Reading Replacements on a Toxin-Binding Minibinder

The target is a PemK/MazF family toxin, from a type II toxin-antitoxin system of Gracilimonas; the sequence shown may be one domain of it.

Target sequence: MTYKRWDIVLLPFPFTDLKATKKRPALILSPIDYNSGPDVLVMFVTSNLKTKPKQGDHILTEWKQAGLPKPSMTRMKIATIDKTLVVKKIARLTKKDQQALAENIREFFGI

Starting binder, 73 residues: DEDDDYLYIPGTVAFILTDKNGEQRFYEYPVVLRIRKEDALTFKDLVDALAEAFKKELLRHVEEAKEELKAEQ

Here is the predicted structure of the unmutated complex.
Amino acid sequence: MTYKRWDIVLLPFPFTDLKATKKRPALILSPIDYNSGPDVLVMFVTSNLKTKPKQGDHILTEWKQAGLPKPSMTRMKIATIDKTLVVKKIARLTKKDQQALAENIREFFGI
Amino acid sequence: DEDDDYLYIPGTVAFILTDKNGEQRFYEYPVVLRIRKEDALTFKDLVDALAEAFKKELLRHVEEAKEELKAEQ
């Protein structure tokens, strides 16, 4: 399967424990032509909203329409990971959240 | 101020190597990417620059991990 930018996938947590029952969502940022290679660039997603959003966090307004089971937000935590660590696609950001998140990222980095 | 021309972005690289016995070894390293602001003027350019910088860091760490595996064998 070739992942696309804005797909939300599950990763093992921690990465070193493929038998782990815990999985963590992550958002694909890399474009489709990059994702045909061995790696994907991701931004982490969490449904743990008890901590107040901090600089760089972005609450997804249309999490349900995206296919997520719980209200979620993105963390400004970025990684490149071996594509074989991706378990499966579970969701995809709506266009509204894609635009809002892209703007949040631009503002965070001052571009 | 040389730093005014750059973005410094913390991140992680994570990958798998298979040793001579067929066993998978997992590696995870923190990295800090240095991106020219002029190379990141749009969202697309930022992501492209991040992807390229991450690939360089990933390849470097993969080679280091391979050398460590050779020393164990």

Every structure and every effect on binding described here is computed by a prediction model, a reasonable guess at best, and none has been measured.

Round 1 starts from the template, meaning the best design so far. What happens with p.Gly11Ala/p.Leu50Met, one replacement in the binder's first strand and one in its first helix? Prediction: the pair is tolerated, with affinity about level, and the template stays as it is. Ala11, like Gly11, only grazes the target's Ile78. Leu50 lightly touches target Leu41 and Ile78, while Met50 rests more firmly on Ile78. Both side chains at 50 are nonpolar, which probably explains the small effect.

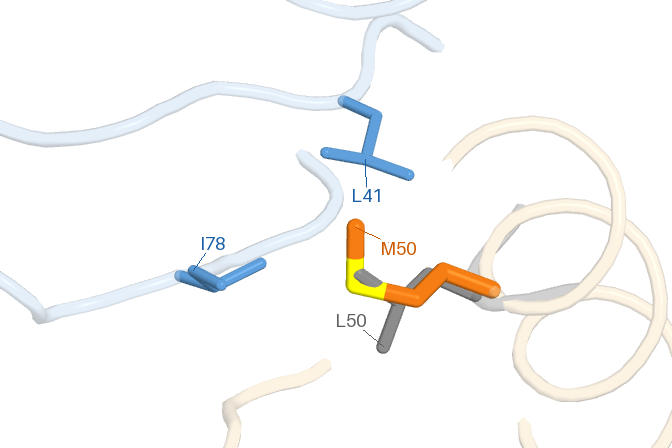
Close-up of p.Leu50Met with target residues Leu41 and Ile78; the old side chain is gray, the new one orange and the target blue. The close-ups each come from a single predicted structure, whose polar contacts are dashed; the text counts only contacts that most of the models share.

Round 2 asks about p.Leu7Glu/p.Val47Ile: an acid for a nonpolar residue in the first strand, and a slightly larger nonpolar residue in the first helix. Prediction: the double variant comes out behind, so the template is kept. Position 7 still lies against the target's Phe109 and position 47 against its Leu29, but binder Lys55 loses its packing on target Tyr34. A likely reason is that a charged Glu7 suits aromatic Phe109 less well than Leu7 does. The pairing leaves the share of Val47Ile unknown.

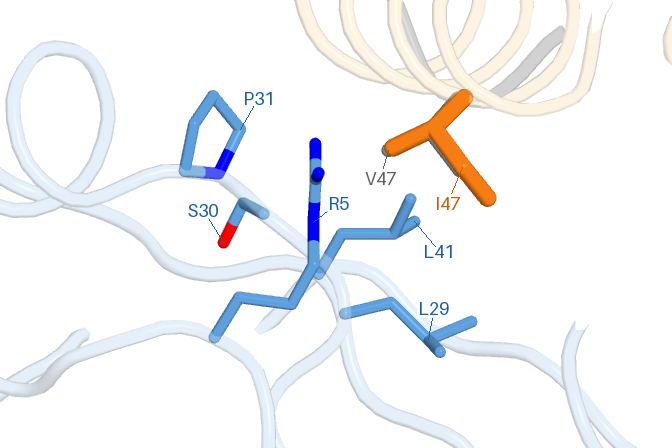
Close-up of p.Val47Ile with target residues Arg5, Leu29, Ser30, Pro31 and Leu41.

In round 3, how does the template take p.Gln24Val/p.Asp48Pro, the first in strand 2 and the second within helix 1? Prediction: damaging, by a large margin, and neither replacement is carried forward. Gln24 and Asp48 have only faint contacts to lose, with target Leu18 and Pro31. The wider losses are Leu7 on Phe109, Lys55 on Tyr34, and the hydrogen bond from the backbone of Ile16 to Asp82. Proline commonly disrupts helices, so Pro48 is a plausible culprit, though the round does not test it alone.

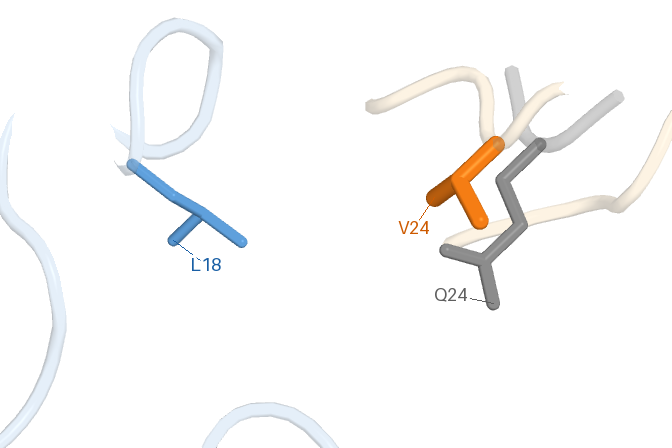
Close-up of p.Gln24Val with target residue Leu18.

Round 4 combines p.Leu7Ile in strand 1 with p.Lys55Ile in helix 1. Does swapping the shape of one side chain and removing the charge of another help? Prediction: affinity falls, and the template is unchanged. Ile7 makes only light contact with target Phe109, where Leu7 packs against it. Ile55 still covers Tyr34 but cannot keep the salt bridge that Lys55 forms with target Asp39. Losing that charge pair may contribute; so may the weaker contact at 7, and the two cannot be separated.

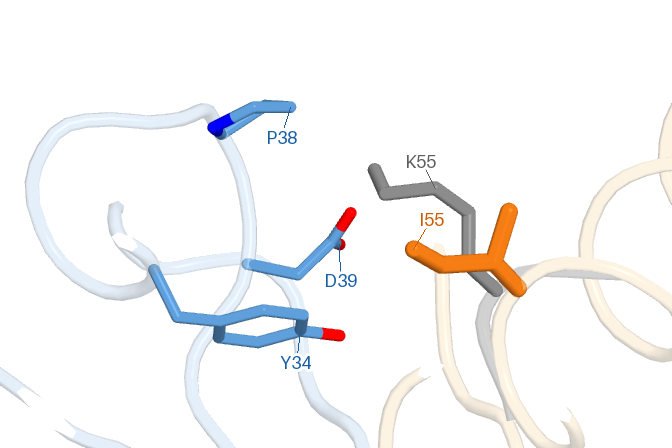
Close-up of p.Lys55Ile with target residues Tyr34, Pro38 and Asp39.

Next, round 5 tries p.Ala14Ile/p.Lys44Glu. What do a larger nonpolar side chain in strand 1 and a reversed charge in helix 1 do? Prediction: the variant comes out ahead and becomes the new template, carrying Ile14 and Glu44. The backbone hydrogen bonds between position 14 and target Thr80 and Asp82 persist, and Ile14 adds packing on target Phe15 and Ile81. Lys44 has no steady partner, whereas Glu44 lightly touches Arg5, which has the opposite charge. The added nonpolar contact at 14 is the likelier source of the gain, but Glu44 may share in it.

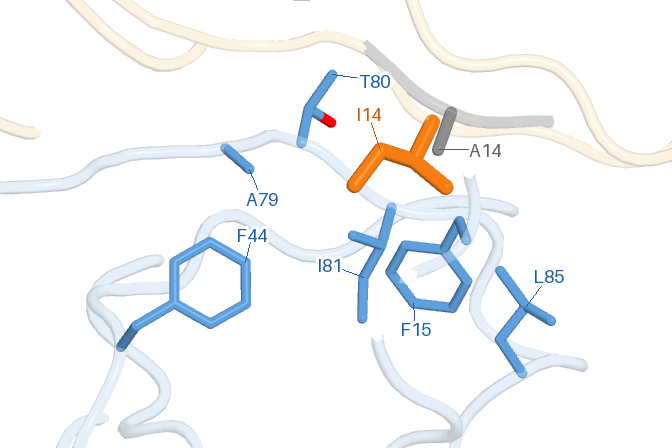
Close-up of p.Ala14Ile with target residues Phe15, Phe44, Ala79, Thr80, Ile81 and Leu85.

Round 6 puts p.Leu46Tyr/p.Phe54Ser into helix 1 of the new template. Can a larger aromatic residue at one site go with a small polar one at the other? Prediction: this pair binds worse, and the template stands. Tyr46 keeps the contacts of Leu46 with target Phe109 and Ile111 and adds Ile105. Phe54 packs on Leu41, Ile78, Ala79 and Thr80; Ser54 retains only a hydrogen bond to Thr80. The lost nonpolar surface at 54 probably outweighs what Tyr46 adds.

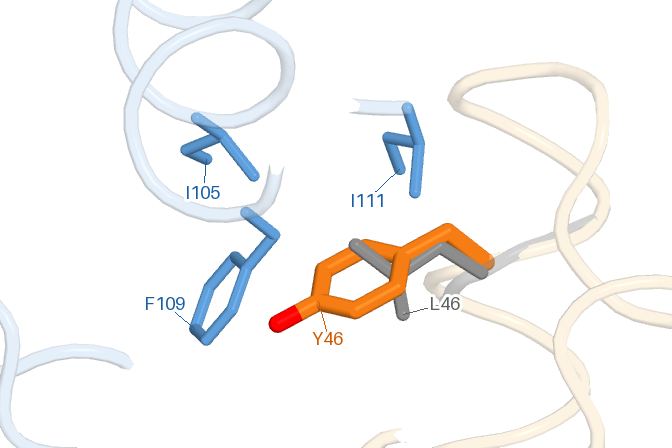
Close-up of p.Leu46Tyr with target residues Ile105, Phe109 and Ile111.

For round 7, consider p.Ile16Val/p.Ala51Met: one nonpolar side chain in strand 1 gets smaller, another in helix 1 gets longer. Where does that leave the binder? Prediction: affinity rises, and Val16 and Met51 join Ile14 and Glu44 in the template. Val16 still packs on target Leu85, now also touches Asp82, and hydrogen-bonds to Asp82 through its backbone. Ala51 reaches only Tyr34, while Met51 covers Ser30, Pro31 and Tyr34. Met51's greater nonpolar reach is a reasonable explanation, with Val16 a possible partner in the gain.

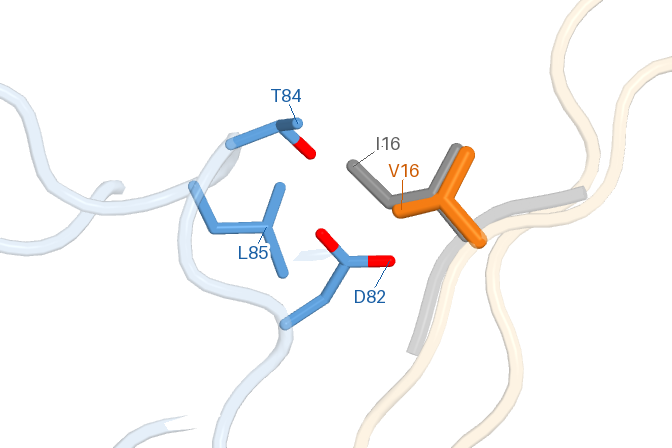
Close-up of p.Ile16Val with target residues Asp82, Thr84 and Leu85.

Round 8 returns to strand position 7 and adds a helix site: p.Leu7Ile/p.Phe43Met. Is a flexible nonpolar side chain a fair substitute for an aromatic ring at 43? Prediction: the variant is behind the template, which does not change. Ile7 keeps its packing on target Phe109. Phe43 packs on Arg5, Trp6, Ala102, Ile105 and Arg106, whereas Met43 no longer packs on either arginine. The loss of aromatic surface at 43 may matter, but Ile7 is present too.

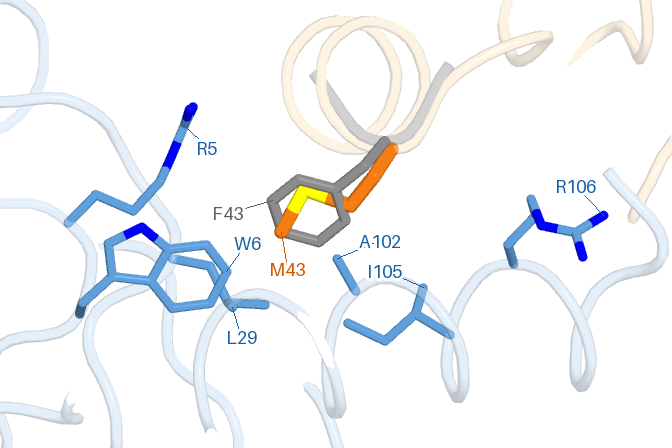
Close-up of p.Phe43Met with target residues Arg5, Trp6, Leu29, Ala102, Ile105 and Arg106.

What if, in round 9, position 7 becomes aromatic and a helix phenylalanine gains a hydroxyl, as in p.Leu7Phe/p.Phe54Tyr? Prediction: worse binding, with the template retained. The contacts do not explain it. Phe7 keeps target Phe109 and adds Ile111; Tyr54 keeps all four neighbors of Phe54 and adds a hydrogen bond to the backbone of Ile78. More listed contacts need not mean a better predicted binder.

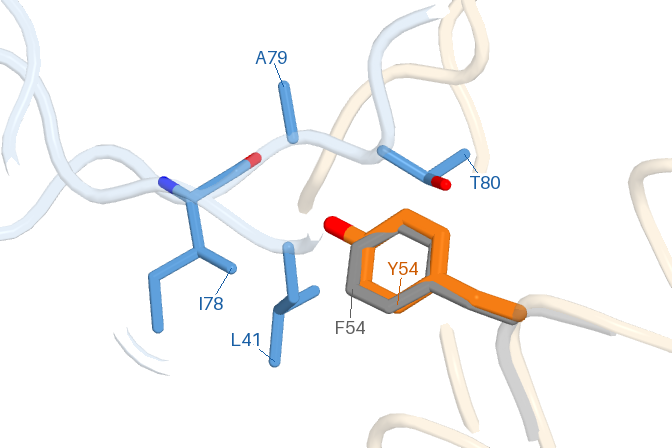
Close-up of p.Phe54Tyr with target residues Leu41, Ile78, Ala79 and Thr80.

Round 10 tests p.Val16Ile/p.Phe54Val, restoring the starting residue in strand 1 and trimming a ring in helix 1. How does the template respond? Prediction: strongly damaging, so both replacements are dropped. Ile16 still packs on target Asp82 and Leu85 but lacks the backbone hydrogen bond to Asp82. Val54 touches Thr80 alone, giving up Leu41, Ile78 and Ala79. Val54 is probably too small to cover the patch that Phe54 covers, although the change at 16 may add to the harm.

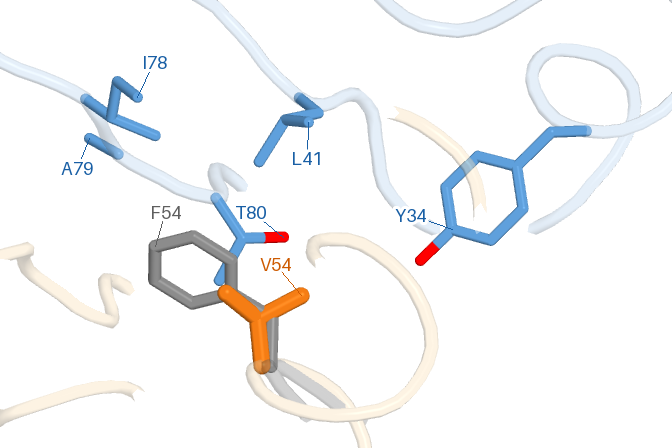
Close-up of p.Phe54Val with target residues Tyr34, Leu41, Ile78, Ala79 and Thr80.

In round 11, p.Glu28Gln removes a charge in strand 2 and p.Phe43Asn puts a polar side chain in helix 1. What follows? Prediction: the pair falls far behind, and the template remains. Gln28 brushes target Phe15 just as Glu28 does. Asn43 gains a hydrogen bond to the backbone of Ala102 and still packs on that residue, but loses Arg5, Trp6, Ile105 and Arg106. One polar contact seems a poor exchange for so much aromatic packing.

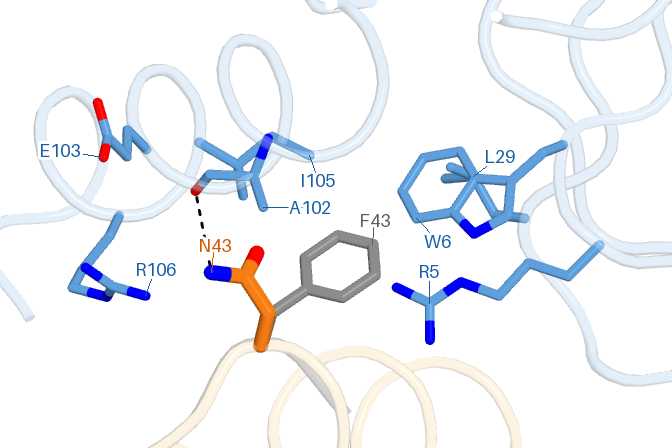
Close-up of p.Phe43Asn with target residues Arg5, Trp6, Leu29, Ala102, Glu103, Ile105 and Arg106.

Round 12 offers p.Phe26Asp in strand 2 and p.Val47Ala in helix 1. Can the template absorb an acid at one site and a smaller side chain at the other? Prediction: affinity drops sharply, and neither is kept. Phe26 packs on target Phe15, Thr16, Leu18 and Leu85, and Val47 makes light contacts around Leu29 and Pro31. The model cannot place the variant with confidence, so its new contacts are unreadable. A charged Asp26 is presumably ill suited to that largely nonpolar setting.

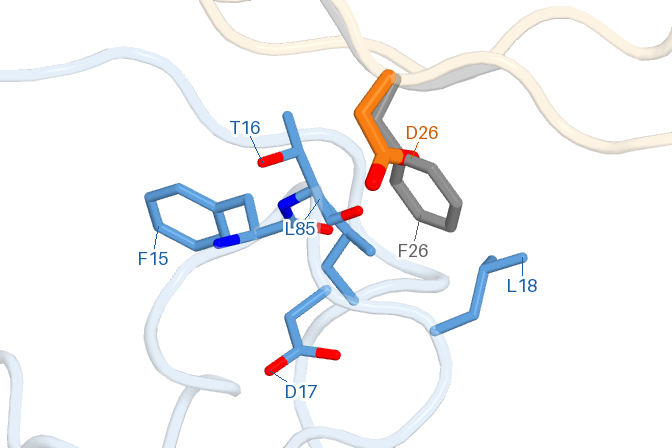
Close-up of p.Phe26Asp, laid onto the earlier design's pose, with target residues Phe15, Thr16, Asp17, Leu18 and Leu85.

Round 13 stays in helix 1 with p.Phe43Ile/p.Leu50Lys. What does a branched nonpolar residue do beside a newly introduced positive charge? Prediction: far worse binding, leaving the template alone. In the template, Phe43 has its broad contacts from Arg5 to Arg106, and Leu50 packs on target Leu41. The variant's placement is too uncertain to read. Setting Lys50's charge near Leu41 is a likely problem, but the loss of the ring at 43 could be as important.

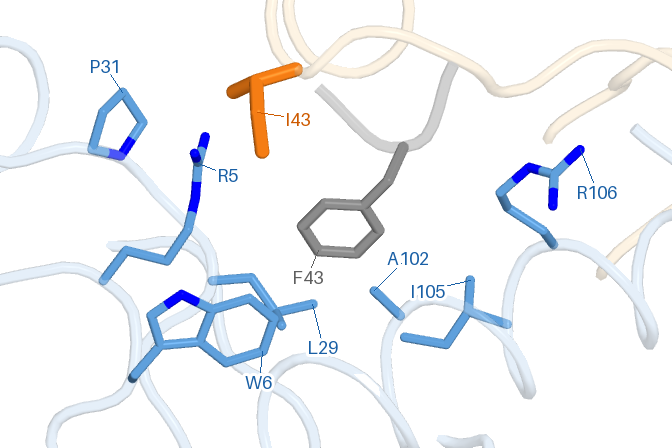
Close-up of p.Phe43Ile, laid onto the earlier design's pose, with target residues Arg5, Trp6, Leu29, Pro31, Ala102, Ile105 and Arg106.

Round 14 tries p.Ile14Ala/p.Met51Phe: strand position 14 shrinks back to its starting residue, and helix position 51 becomes aromatic. Does the template benefit? Prediction: no, the variant is much worse and is set aside. Ala14 keeps the same listed partners as Ile14, though with a smaller side chain. Phe51 holds on to target Tyr34 but loses Ser30 and Pro31. Reduced nonpolar contact is a plausible cause, with its division between the two sites unresolved.

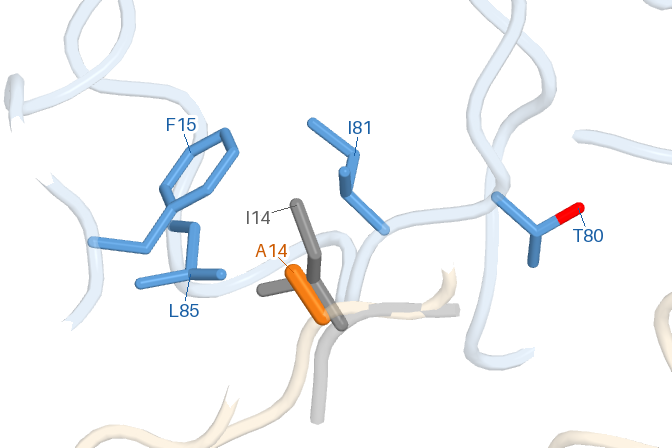
Close-up of p.Ile14Ala with target residues Phe15, Thr80, Ile81 and Leu85.

Two neighbors in strand 1 change in round 15: p.Ile14Leu/p.Phe15His. How does this fare? Prediction: behind the template, which is kept. Leu14 preserves the packing on target Phe15 and Ile81 and the backbone hydrogen bonds. The binder's own Phe15 barely meets target Asp82, while His15 hydrogen-bonds to it. The listed contacts therefore give no clear reason for the decline.

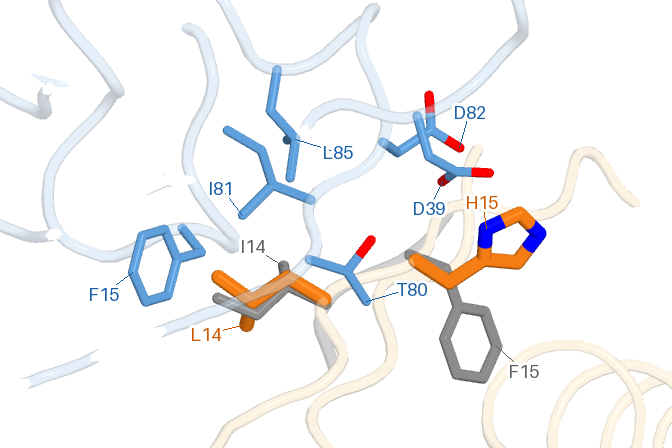
Close-up of p.Ile14Leu/p.Phe15His with target residues Phe15, Asp39, Thr80, Ile81, Asp82 and Leu85.

Round 16 keeps the same strand replacement but gives it a helix partner: p.Ile14Leu/p.Leu58Ile. Is the result any different? Prediction: affinity is essentially unchanged, so the pair is tolerated but not adopted. Leu14 again retains its contacts, and Ile58 packs on target Asp39 and Thr80 where Leu58 only grazes Asp39. Similar size and polarity probably make these exchanges mild. The result also hints that Phe15His drives the decline in round 15.

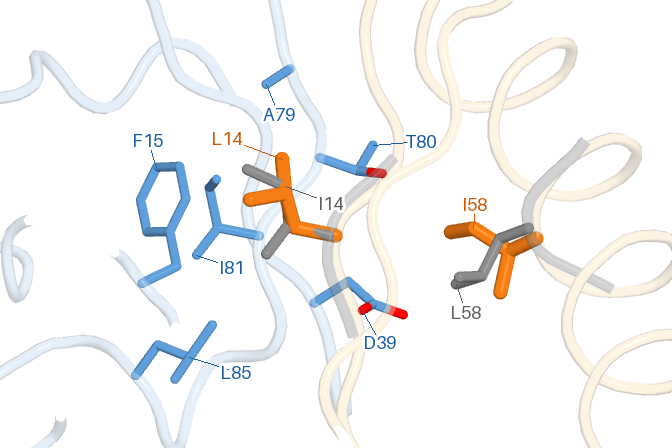
Close-up of p.Ile14Leu/p.Leu58Ile with target residues Phe15, Asp39, Ala79, Thr80, Ile81 and Leu85.

Round 17 pairs p.Ile9Met in strand 1 with p.Phe54Tyr in helix 1. Does tyrosine do better with this companion? Prediction: the combination is heavily damaging, and the template holds. Met9 keeps target Phe109 and adds Ile78; Tyr54 again keeps its packing and gains the hydrogen bond to Ile78's backbone. Nothing in these contacts accounts for the large loss.

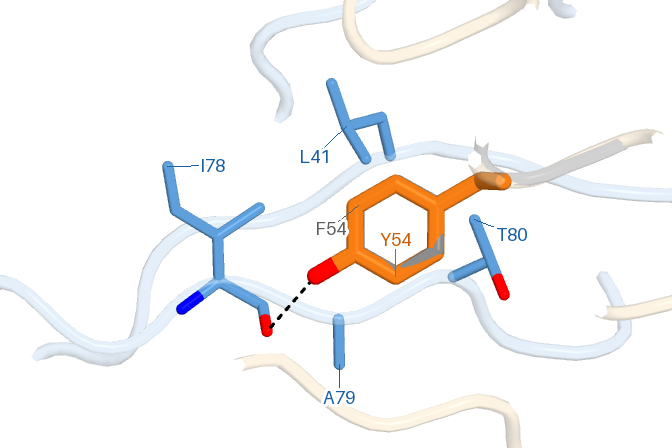
Close-up of p.Phe54Tyr with target residues Leu41, Ile78, Ala79 and Thr80.

Round 18 brings polar side chains to both faces of the contact, with p.Val16His in strand 1 and p.Phe43Gln in helix 1. What becomes of the template? Prediction: much weaker binding, so it survives intact. Val16 packs on target Asp82 and Leu85, and Phe43 on its usual group around Trp6 and Ile105. No reliable placement emerges for the variant, but polar Gln43 is probably a poor stand-in for the aromatic ring.

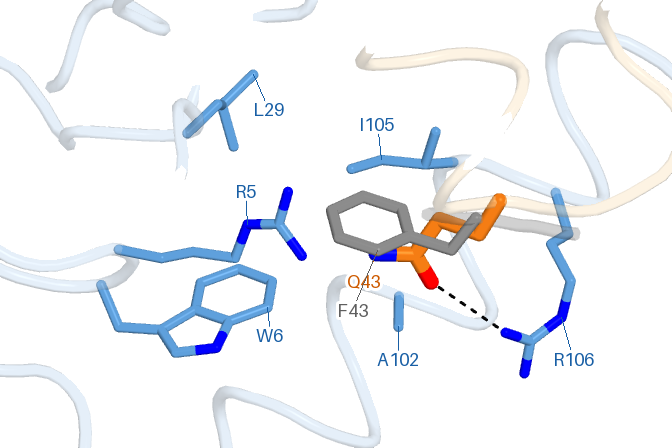
Close-up of p.Phe43Gln with target residues Arg5, Trp6, Leu29, Ala102, Ile105 and Arg106.

The overall best design is the template from round 7, with p.Ala14Ile/p.Ile16Val/p.Lys44Glu/p.Ala51Met relative to the start. It is predicted to bind far better than the starting binder.

Best design: DEDDDYLYIPGTVIFVLTDKNGEQRFYEYPVVLRIRKEDALTFEDLVDALMEAFKKELLRHVEEAKEELKAEQ

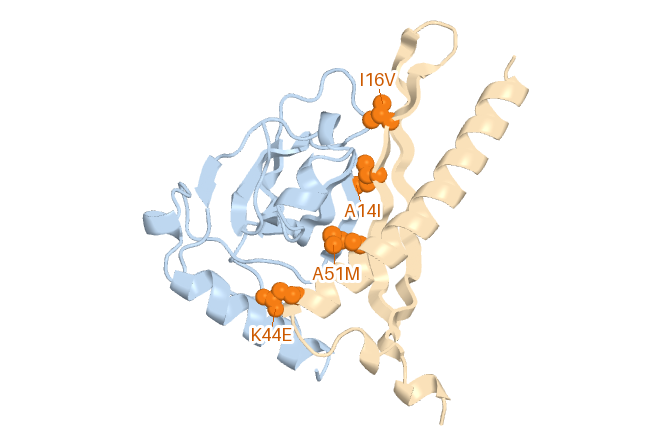
The whole final complex, with the target pale blue, the binder pale orange and the side chains that differ from the start shown as orange spheres.

What does this target want from a binder? The predictions favor a largely nonpolar surface shared by strand 1, Phe26 and helix 1. In the strand, Leu7 and Ile9 meet target Phe109, and every replacement tried there loses ground, always in company. Position 14 favors Ile, with Leu tolerated in one pairing; Val16 belongs to the best design. Backbone hydrogen bonds to Ile78, Thr80 and Asp82 accompany this strand.

In the helix, the predictions favor Phe at 43 and 54: Met, Asn, Ile and Gln at 43, and Ser, Tyr and Val at 54, all appear in losing pairs. Leu46 also packs on Phe109 and Ile111. Position 50 accepts Leu or Met, and position 51 favors a long, nonpolar Met near Ser30, Pro31 and Tyr34.

The predictions advise against charge at 7, 26 or 50, polar side chains at 43, and proline at 48. Because all of these were tried in pairs, each remains a well-founded suspicion, not an isolated effect. An added hydrogen bond, as with Tyr54 or Asn43, is no assurance of better predicted binding.